# A minibinder on the loops of a Sphingomonas integron protein

The starting design is a 63-residue minibinder that lays two helices across surface loops of its target, an integron protein from Sphingomonas.

Target sequence: MRSILLATFLLAGCNFATVESNVQTPDAQETPEALAPSARGVRVGEGGPGFAACQSQARVDGPQAGAGAVPMLDAPFDGAAMVVALPQGAALRVCTRTIDQRWLGVVVPREGVDCGVDARLDRPRTYAGPCASGWIAANAVRLTG

Starting design: TTIIIIIIITIEQRLDQYFYQRHRQIRQQQPNDPELERRLRQTSDRTYDIFDRITRRIIRLLL

Predicted starting complex, target first:
């Protein structure tokens, strides 16, 4: 009964318009230079307060990068628009992963900029920092730490 | 094989396609409206926050 009610609530009761009544979120609008996904933001802090907001370090290292660049996408599926192309060897911080594990939500470090991905968060949230973020194919990334 | 995990993955993929197409359609209809884009993002962020919390709890219970 409880599992059926939860599934029904998600399908039947979710009224997207109801939450629009409180639309002012200054933090999301205070970073005009940051490249970020338009629909599904990259969540950070999923490991809890014992871990950095983006737990893993990685580099672009995919066998599919024949042109030397791998797209970081606006959404985690094939055919989504590109946020930015990342060169081979680009450093990344891995913050989250889709449940099907095909896509990584990442933040791209920028020299001289504190991306805020080393901070420890007590609750997960959508990345709203100054660095570029987006979705990249898991098979195009090698974890380094 | 856990059927519940497959259902969750399917829901994730549907949500991703839904919000991606909705945001693209609205951007095409009303370009250069930063207030509208903010409202769309708040809606999708809240939806994904709820989805992530519920699905991660369910998956943890299955393991």

On the binder's first helix, Glu12 and Asp16 form salt bridges with target Arg40, while Tyr20 rests against target Phe77. On the second, Asp49 and Asp52 pair with target Arg43. Both helices gather around target Ile99. All structures and binding effects here are computed rather than measured. Every substitution is in the binder, and each mutant is built on and compared with the best design so far.

## Around target Ser38, Ala39 and Arg43

Carrying histidine 23 to glutamate, serine 44 to alanine and threonine 55 to serine, the first mutant is predicted to bind more weakly than the start. Binder position 23 switches its hydrogen bond from the backbone of target Ser38 to that of Ala39, which binder Ala44 can no longer bond. Binder Ser55, a methyl group smaller, nearly loses target Ile99.

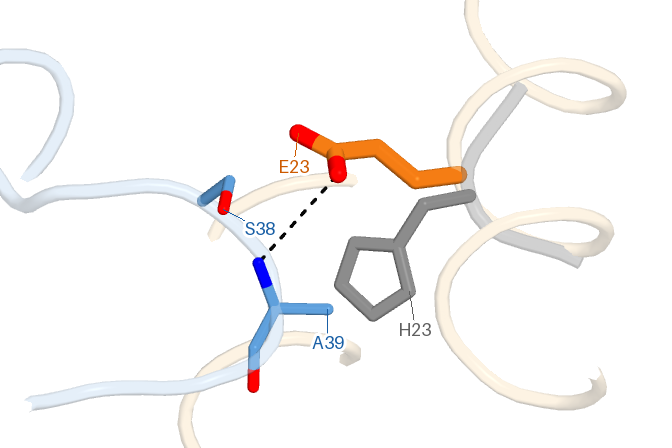
Histidine 23 (gray, overlaid on the new pose) to glutamate (orange), with target Ser38 and Ala39 (blue). In every panel, a dashed line is a polar contact in that particular model; the text goes by what most predictions agree on, which may be fewer bonds.

Under histidine 23 to aspartate, glutamine 42 to arginine and aspartate 52 to asparagine, predicted affinity falls sharply, and no reliable pose emerges. Neutral asparagine cannot reproduce binder Asp52's salt bridges to target Arg40 and Arg43, which may contribute.

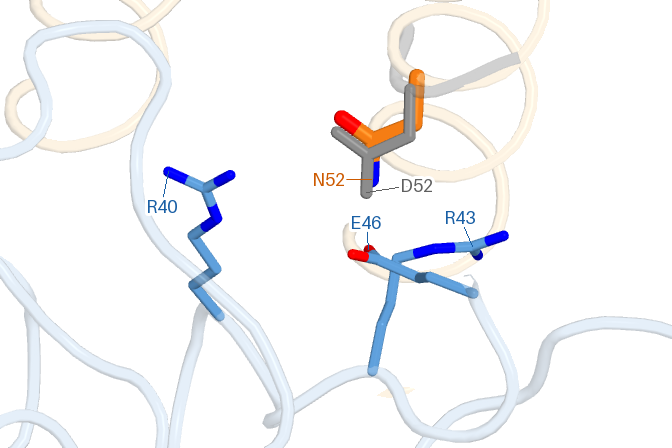
Aspartate 52 to asparagine, overlaid on the earlier pose, with target Arg40, Arg43 and Glu46.

For glutamine 30 to asparagine, serine 44 to alanine and leucine 63 to glutamine, the computed verdict is tighter binding, and all three are carried forward. Binder positions 30 and 63 make no lasting contact, and Ala44 gives up the hydrogen bond to target Ala39. The gain may instead reflect a shifted pose, which brings binder Tyr20 against target Ala39 and binder His23 against target Ser38.

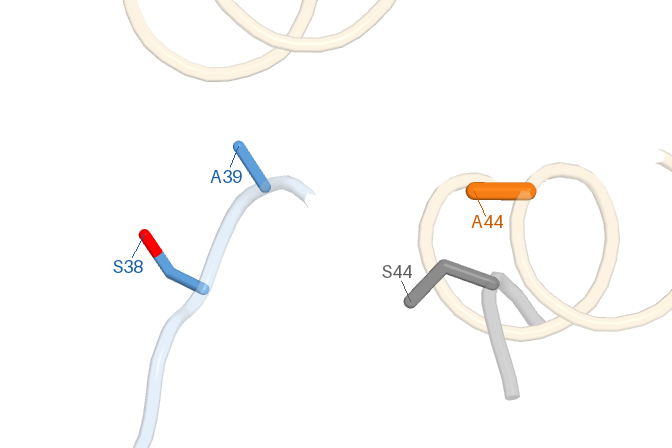
Serine 44 to alanine, with target Ser38 and Ala39.

The model suggests that arginine 38 to tyrosine with arginine 56 to glutamate leaves affinity about where it was, so neither is kept. Binder position 38 stays off the interface. Binder Glu56 removes a positive charge near target Arg43 but finds no partner of its own.

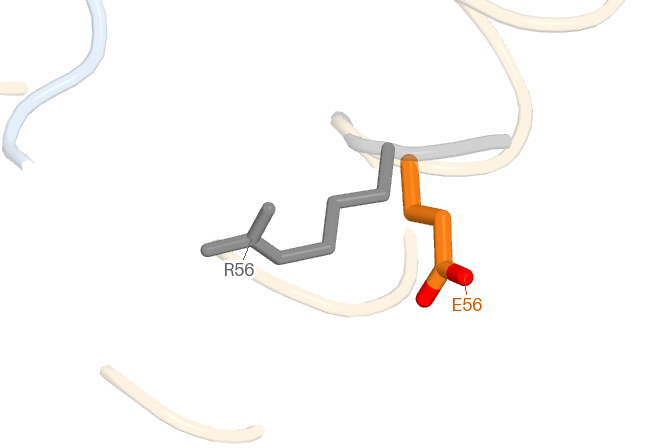
Arginine 56 to glutamate, with the old binder overlaid on the new pose and no target residue near enough to draw.

## Along target Phe77, Ile99 and the arginines

With tyrosine 20 to asparagine, arginine 38 to methionine and aspartate 45 to leucine, the binder is expected to be far weaker, and its placement is uncertain. Asparagine is probably too small to replace the ring lying against target Ala39, Phe77 and Ala80, and leucine cannot keep aspartate's hydrogen bond to target Thr126.

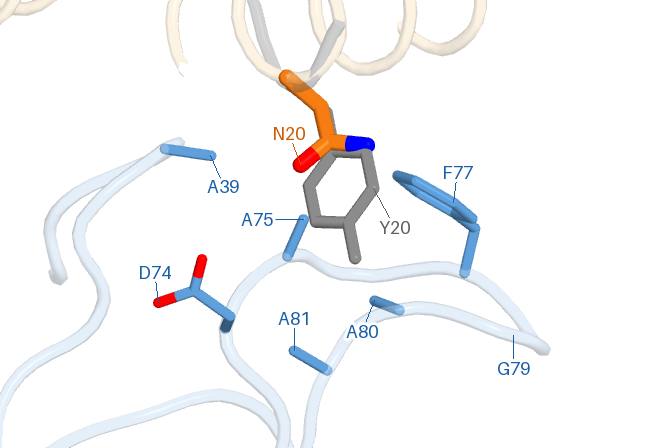
Tyrosine 20 to asparagine, overlaid on the earlier pose, with target Ala39, Phe77, Ala80 and Ala81.

Under glutamate 12 to glycine and phenylalanine 19 to arginine, modelled affinity plunges, leaving no dependable pose. Binder Phe19 only grazes target Ala39, whereas binder Glu12 pairs with target Arg40 and hydrogen-bonds to the backbone of target Ile99. Glycine removes that side chain and tends to loosen helices, making it the likelier cause.

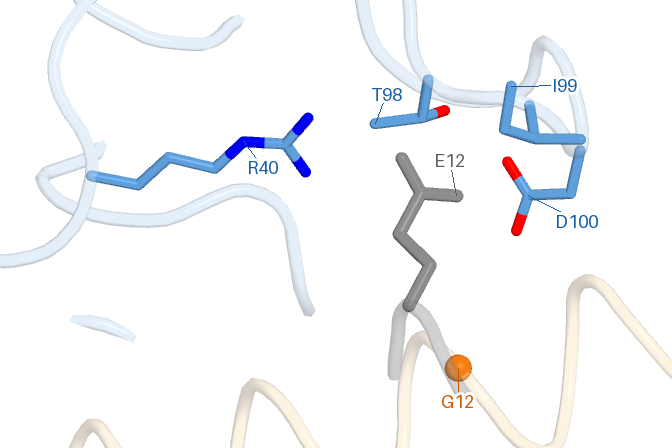
Glutamate 12 to glycine, with target Arg40, Thr98, Ile99 and Asp100.

For isoleucine 9 to threonine, alanine 44 to serine and aspartate 45 to serine, the prediction is much weaker binding. Binder Thr9 still meets target Ile99 and Asp100, and binder Ser44 regains its bond to target Ala39. However, binder Ser45 releases target Thr126, and the packing gained earlier against target Ser38 and Ala39 disappears. Restored hydrogen bonds apparently do not compensate.

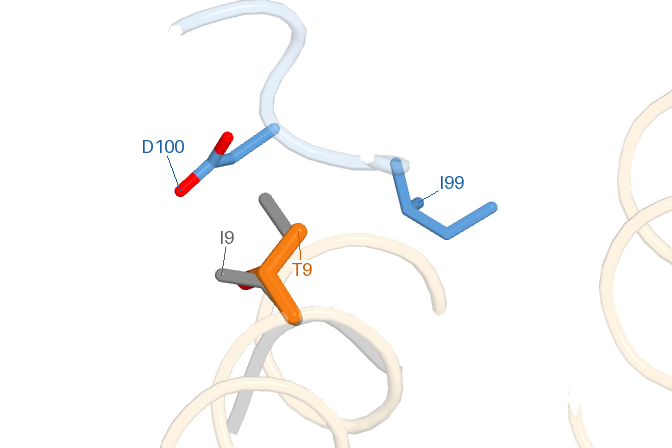
Isoleucine 9 to threonine, with target Ile99 and Asp100.

The model suggests that glutamine 42 to arginine, arginine 46 to leucine and tyrosine 48 to serine leave affinity far lower, without a trustworthy pose. Binder Gln42 and Arg46 hardly reach the target, so suspicion falls on removing the Tyr48 ring, which covers target Arg40.

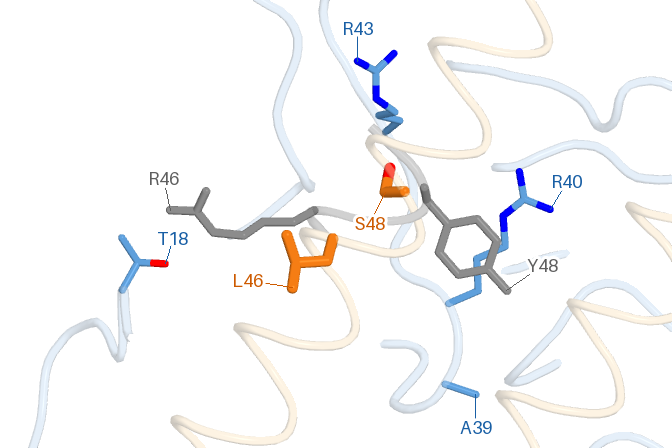
Tyrosine 48 to serine and arginine 46 to leucine, overlaid on the earlier pose, with target Thr18, Arg40 and Arg43.

Carrying glutamine 42 to glutamate and aspartate 52 to phenylalanine, the binder is predicted to be weaker. Its Glu42 has no steady partner. Its Phe52 lies against target Arg40, Arg43 and Ile99 but forfeits the salt bridge to Arg43, suggesting that charge matters more than bulk here.

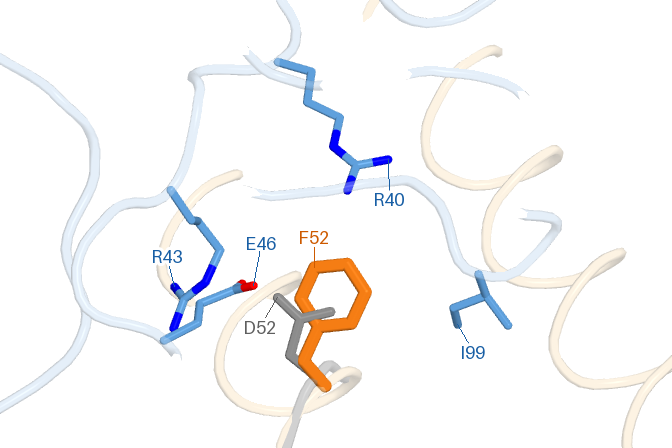
Aspartate 52 to phenylalanine, with the old binder overlaid on the new pose, beside target Arg40, Arg43 and Ile99.

## The rim at target Pro37 and the center at Arg40

Under histidine 23 to arginine and glutamine 42 to arginine, predicted affinity rises, and both substitutions are kept. Where histidine contacts target Ser38, the longer, positive binder Arg23 forms a salt bridge with target Asp74 and bonds to the backbone of target Pro37. Binder Arg42 reaches target Thr25, so either may contribute.

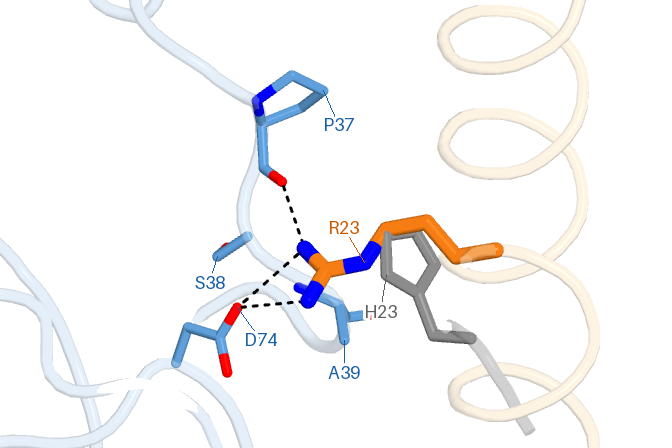
Histidine 23 to arginine, with target Pro37, Ser38, Ala39 and Asp74.

For glutamate 12 to phenylalanine and aspartate 49 to tyrosine, the computed result is a large loss of affinity, with no settled pose. The original acids pair with target Arg40 and Arg43 respectively, and neutral rings cannot replace those salt bridges.

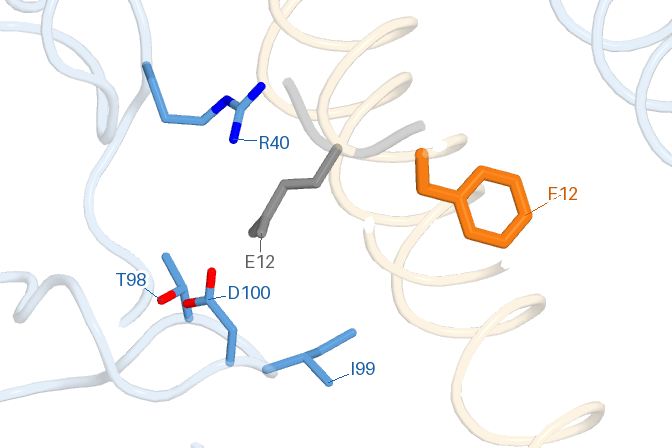
Glutamate 12 to phenylalanine, with target Arg40, Thr98, Ile99 and Asp100.

The model suggests that isoleucine 8 to tryptophan with glutamate 12 to threonine leaves affinity much lower and the pose unresolved. Short, neutral threonine cannot pair with target Arg40 as glutamate does, and tryptophan might crowd target Ile99.

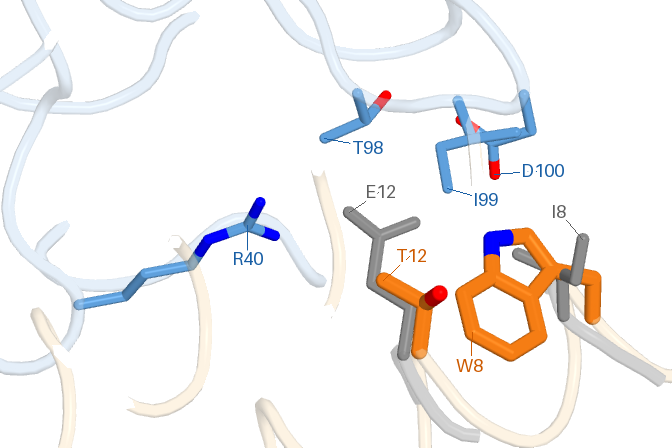
Glutamate 12 to threonine and isoleucine 8 to tryptophan, with target Arg40 and Ile99.

Carrying glutamate 12 to arginine, threonine 43 to phenylalanine and aspartate 52 to glutamate, the binder is expected to be far weaker and cannot be placed reliably. Its position 43 starts out peripheral and position 52 stays acidic, so charge reversal beside target Arg40 is a plausible cause.

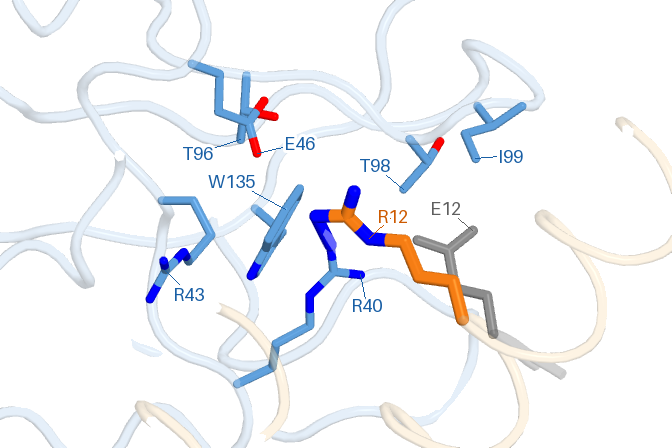
Glutamate 12 to arginine, with target Arg40, Arg43, Thr98 and Ile99.

Under glutamate 37 to tryptophan and arginine 42 to histidine, modelled affinity drops steeply. Binder Trp37 keeps the contact with target Pro37 and adds neighboring Ala36, while binder His42 loses target Thr25. The pose shifts, but these modest changes do not explain so large a drop.

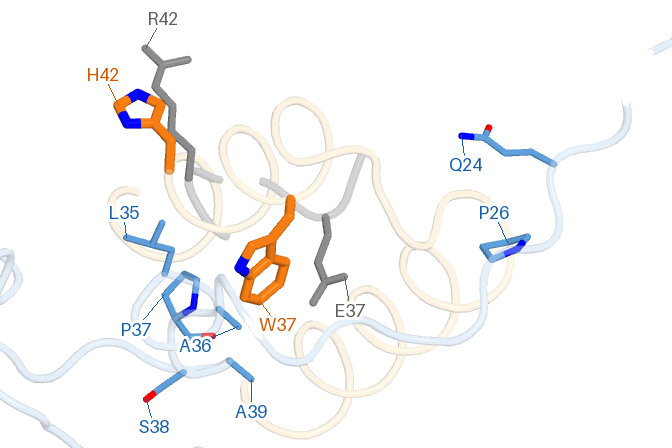
Glutamate 37 to tryptophan and arginine 42 to histidine, with target Gln24, Ala36 and Pro37.

For glutamate 12 to isoleucine and aspartate 52 to isoleucine, the forecast is far weaker binding, with no convincing pose. Both acids become hydrocarbon, presumably leaving target Arg40 and Arg43 short of charged partners.

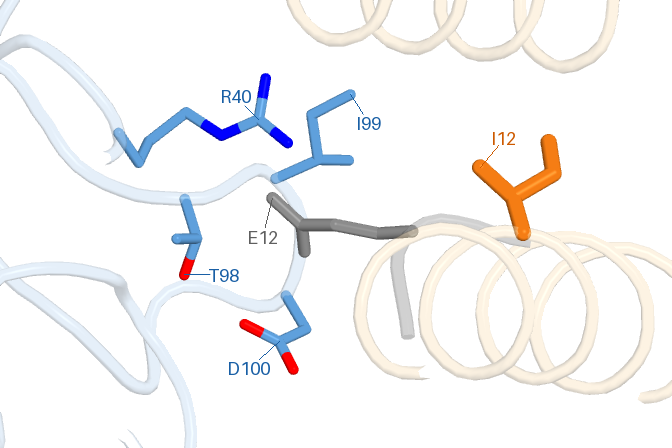
Glutamate 12 to isoleucine, with target Arg40, Thr98, Ile99 and Asp100.

## The start of the first helix

The model suggests that isoleucine 7 to arginine with isoleucine 8 to leucine leaves affinity higher, and both are carried forward. Binder Arg7 only brushes target Ile4, and binder Leu8 eases away from target Ile99. The benefit may be indirect: in the shifted pose, binder Glu12, Asp49 and Thr55 gain packing against target Arg40, Arg43 and Ile99 respectively, although binder Ile59 loses its contact.

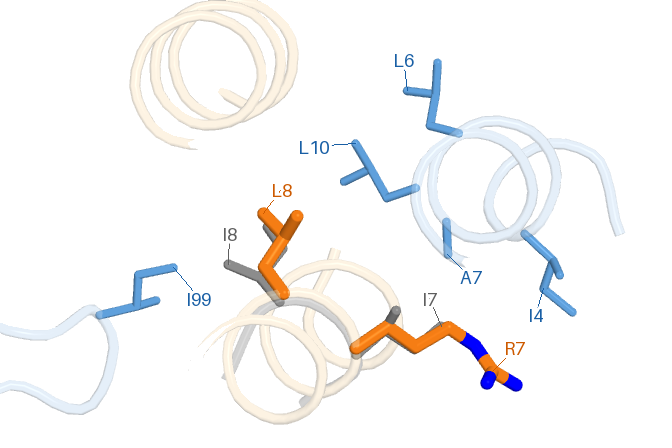
Isoleucine 8 to leucine and isoleucine 7 to arginine, with target Ile4 and Ile99.

With leucine 8 to tyrosine, isoleucine 9 to arginine and aspartate 45 to methionine, the binder is predicted to be much weaker. Each position keeps its contacts, which explains little. Elsewhere, binder Arg23 and Arg41 lose hydrogen bonds to the backbone of target Pro37 and Ser38, so the cost may come from a change of pose.

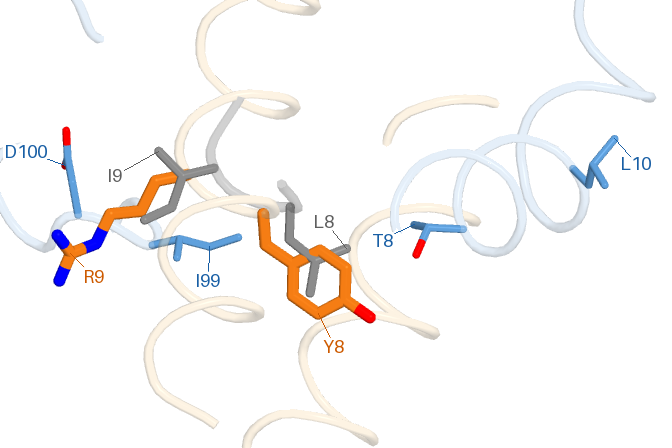
Isoleucine 9 to arginine and leucine 8 to tyrosine, with target Ile99 and Asp100.

## What this target wants

The best design overall is: TTIIIIRLITIEQRLDQYFYQRRRQIRQQNPNDPELERRLRRTADRTYDIFDRITRRIIRLLQ

It carries the new residues Arg7, Leu8, Arg23, Asn30, Arg42, Ala44 and Gln63, and is predicted to bind far better than the start.

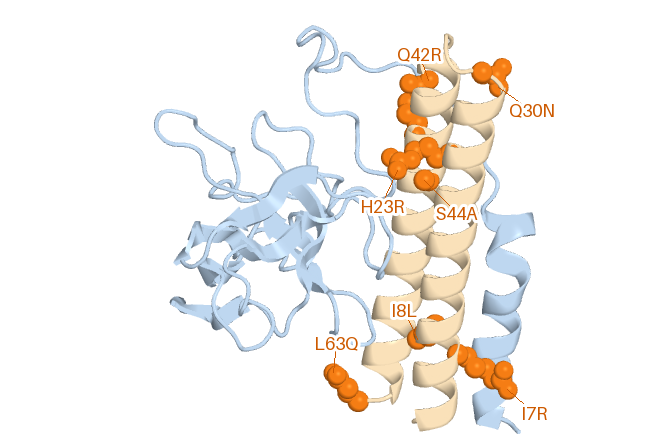
The final complex, with the target pale blue, the binder pale orange and side chains changed from the start as orange spheres.

The predictions favor acids at binder positions 12 and 16 facing target Arg40, and at 49 and 52 facing target Arg43. They favor keeping aromatic rings at binder Tyr20 and Tyr48, binder Asp45 against target Thr126, and the nonpolar surfaces of binder Ile9, Phe51 and Thr55 around target Ile99. At the rim, they favor long, positive side chains at binder positions 23 and 42, the former reaching target Asp74.

Because every mutant combines substitutions, these preferences remain inferences. The clearest things to avoid are replacing binder Glu12 or Asp52, since every mutant that does so loses predicted affinity, and trading either interface tyrosine for a small polar residue.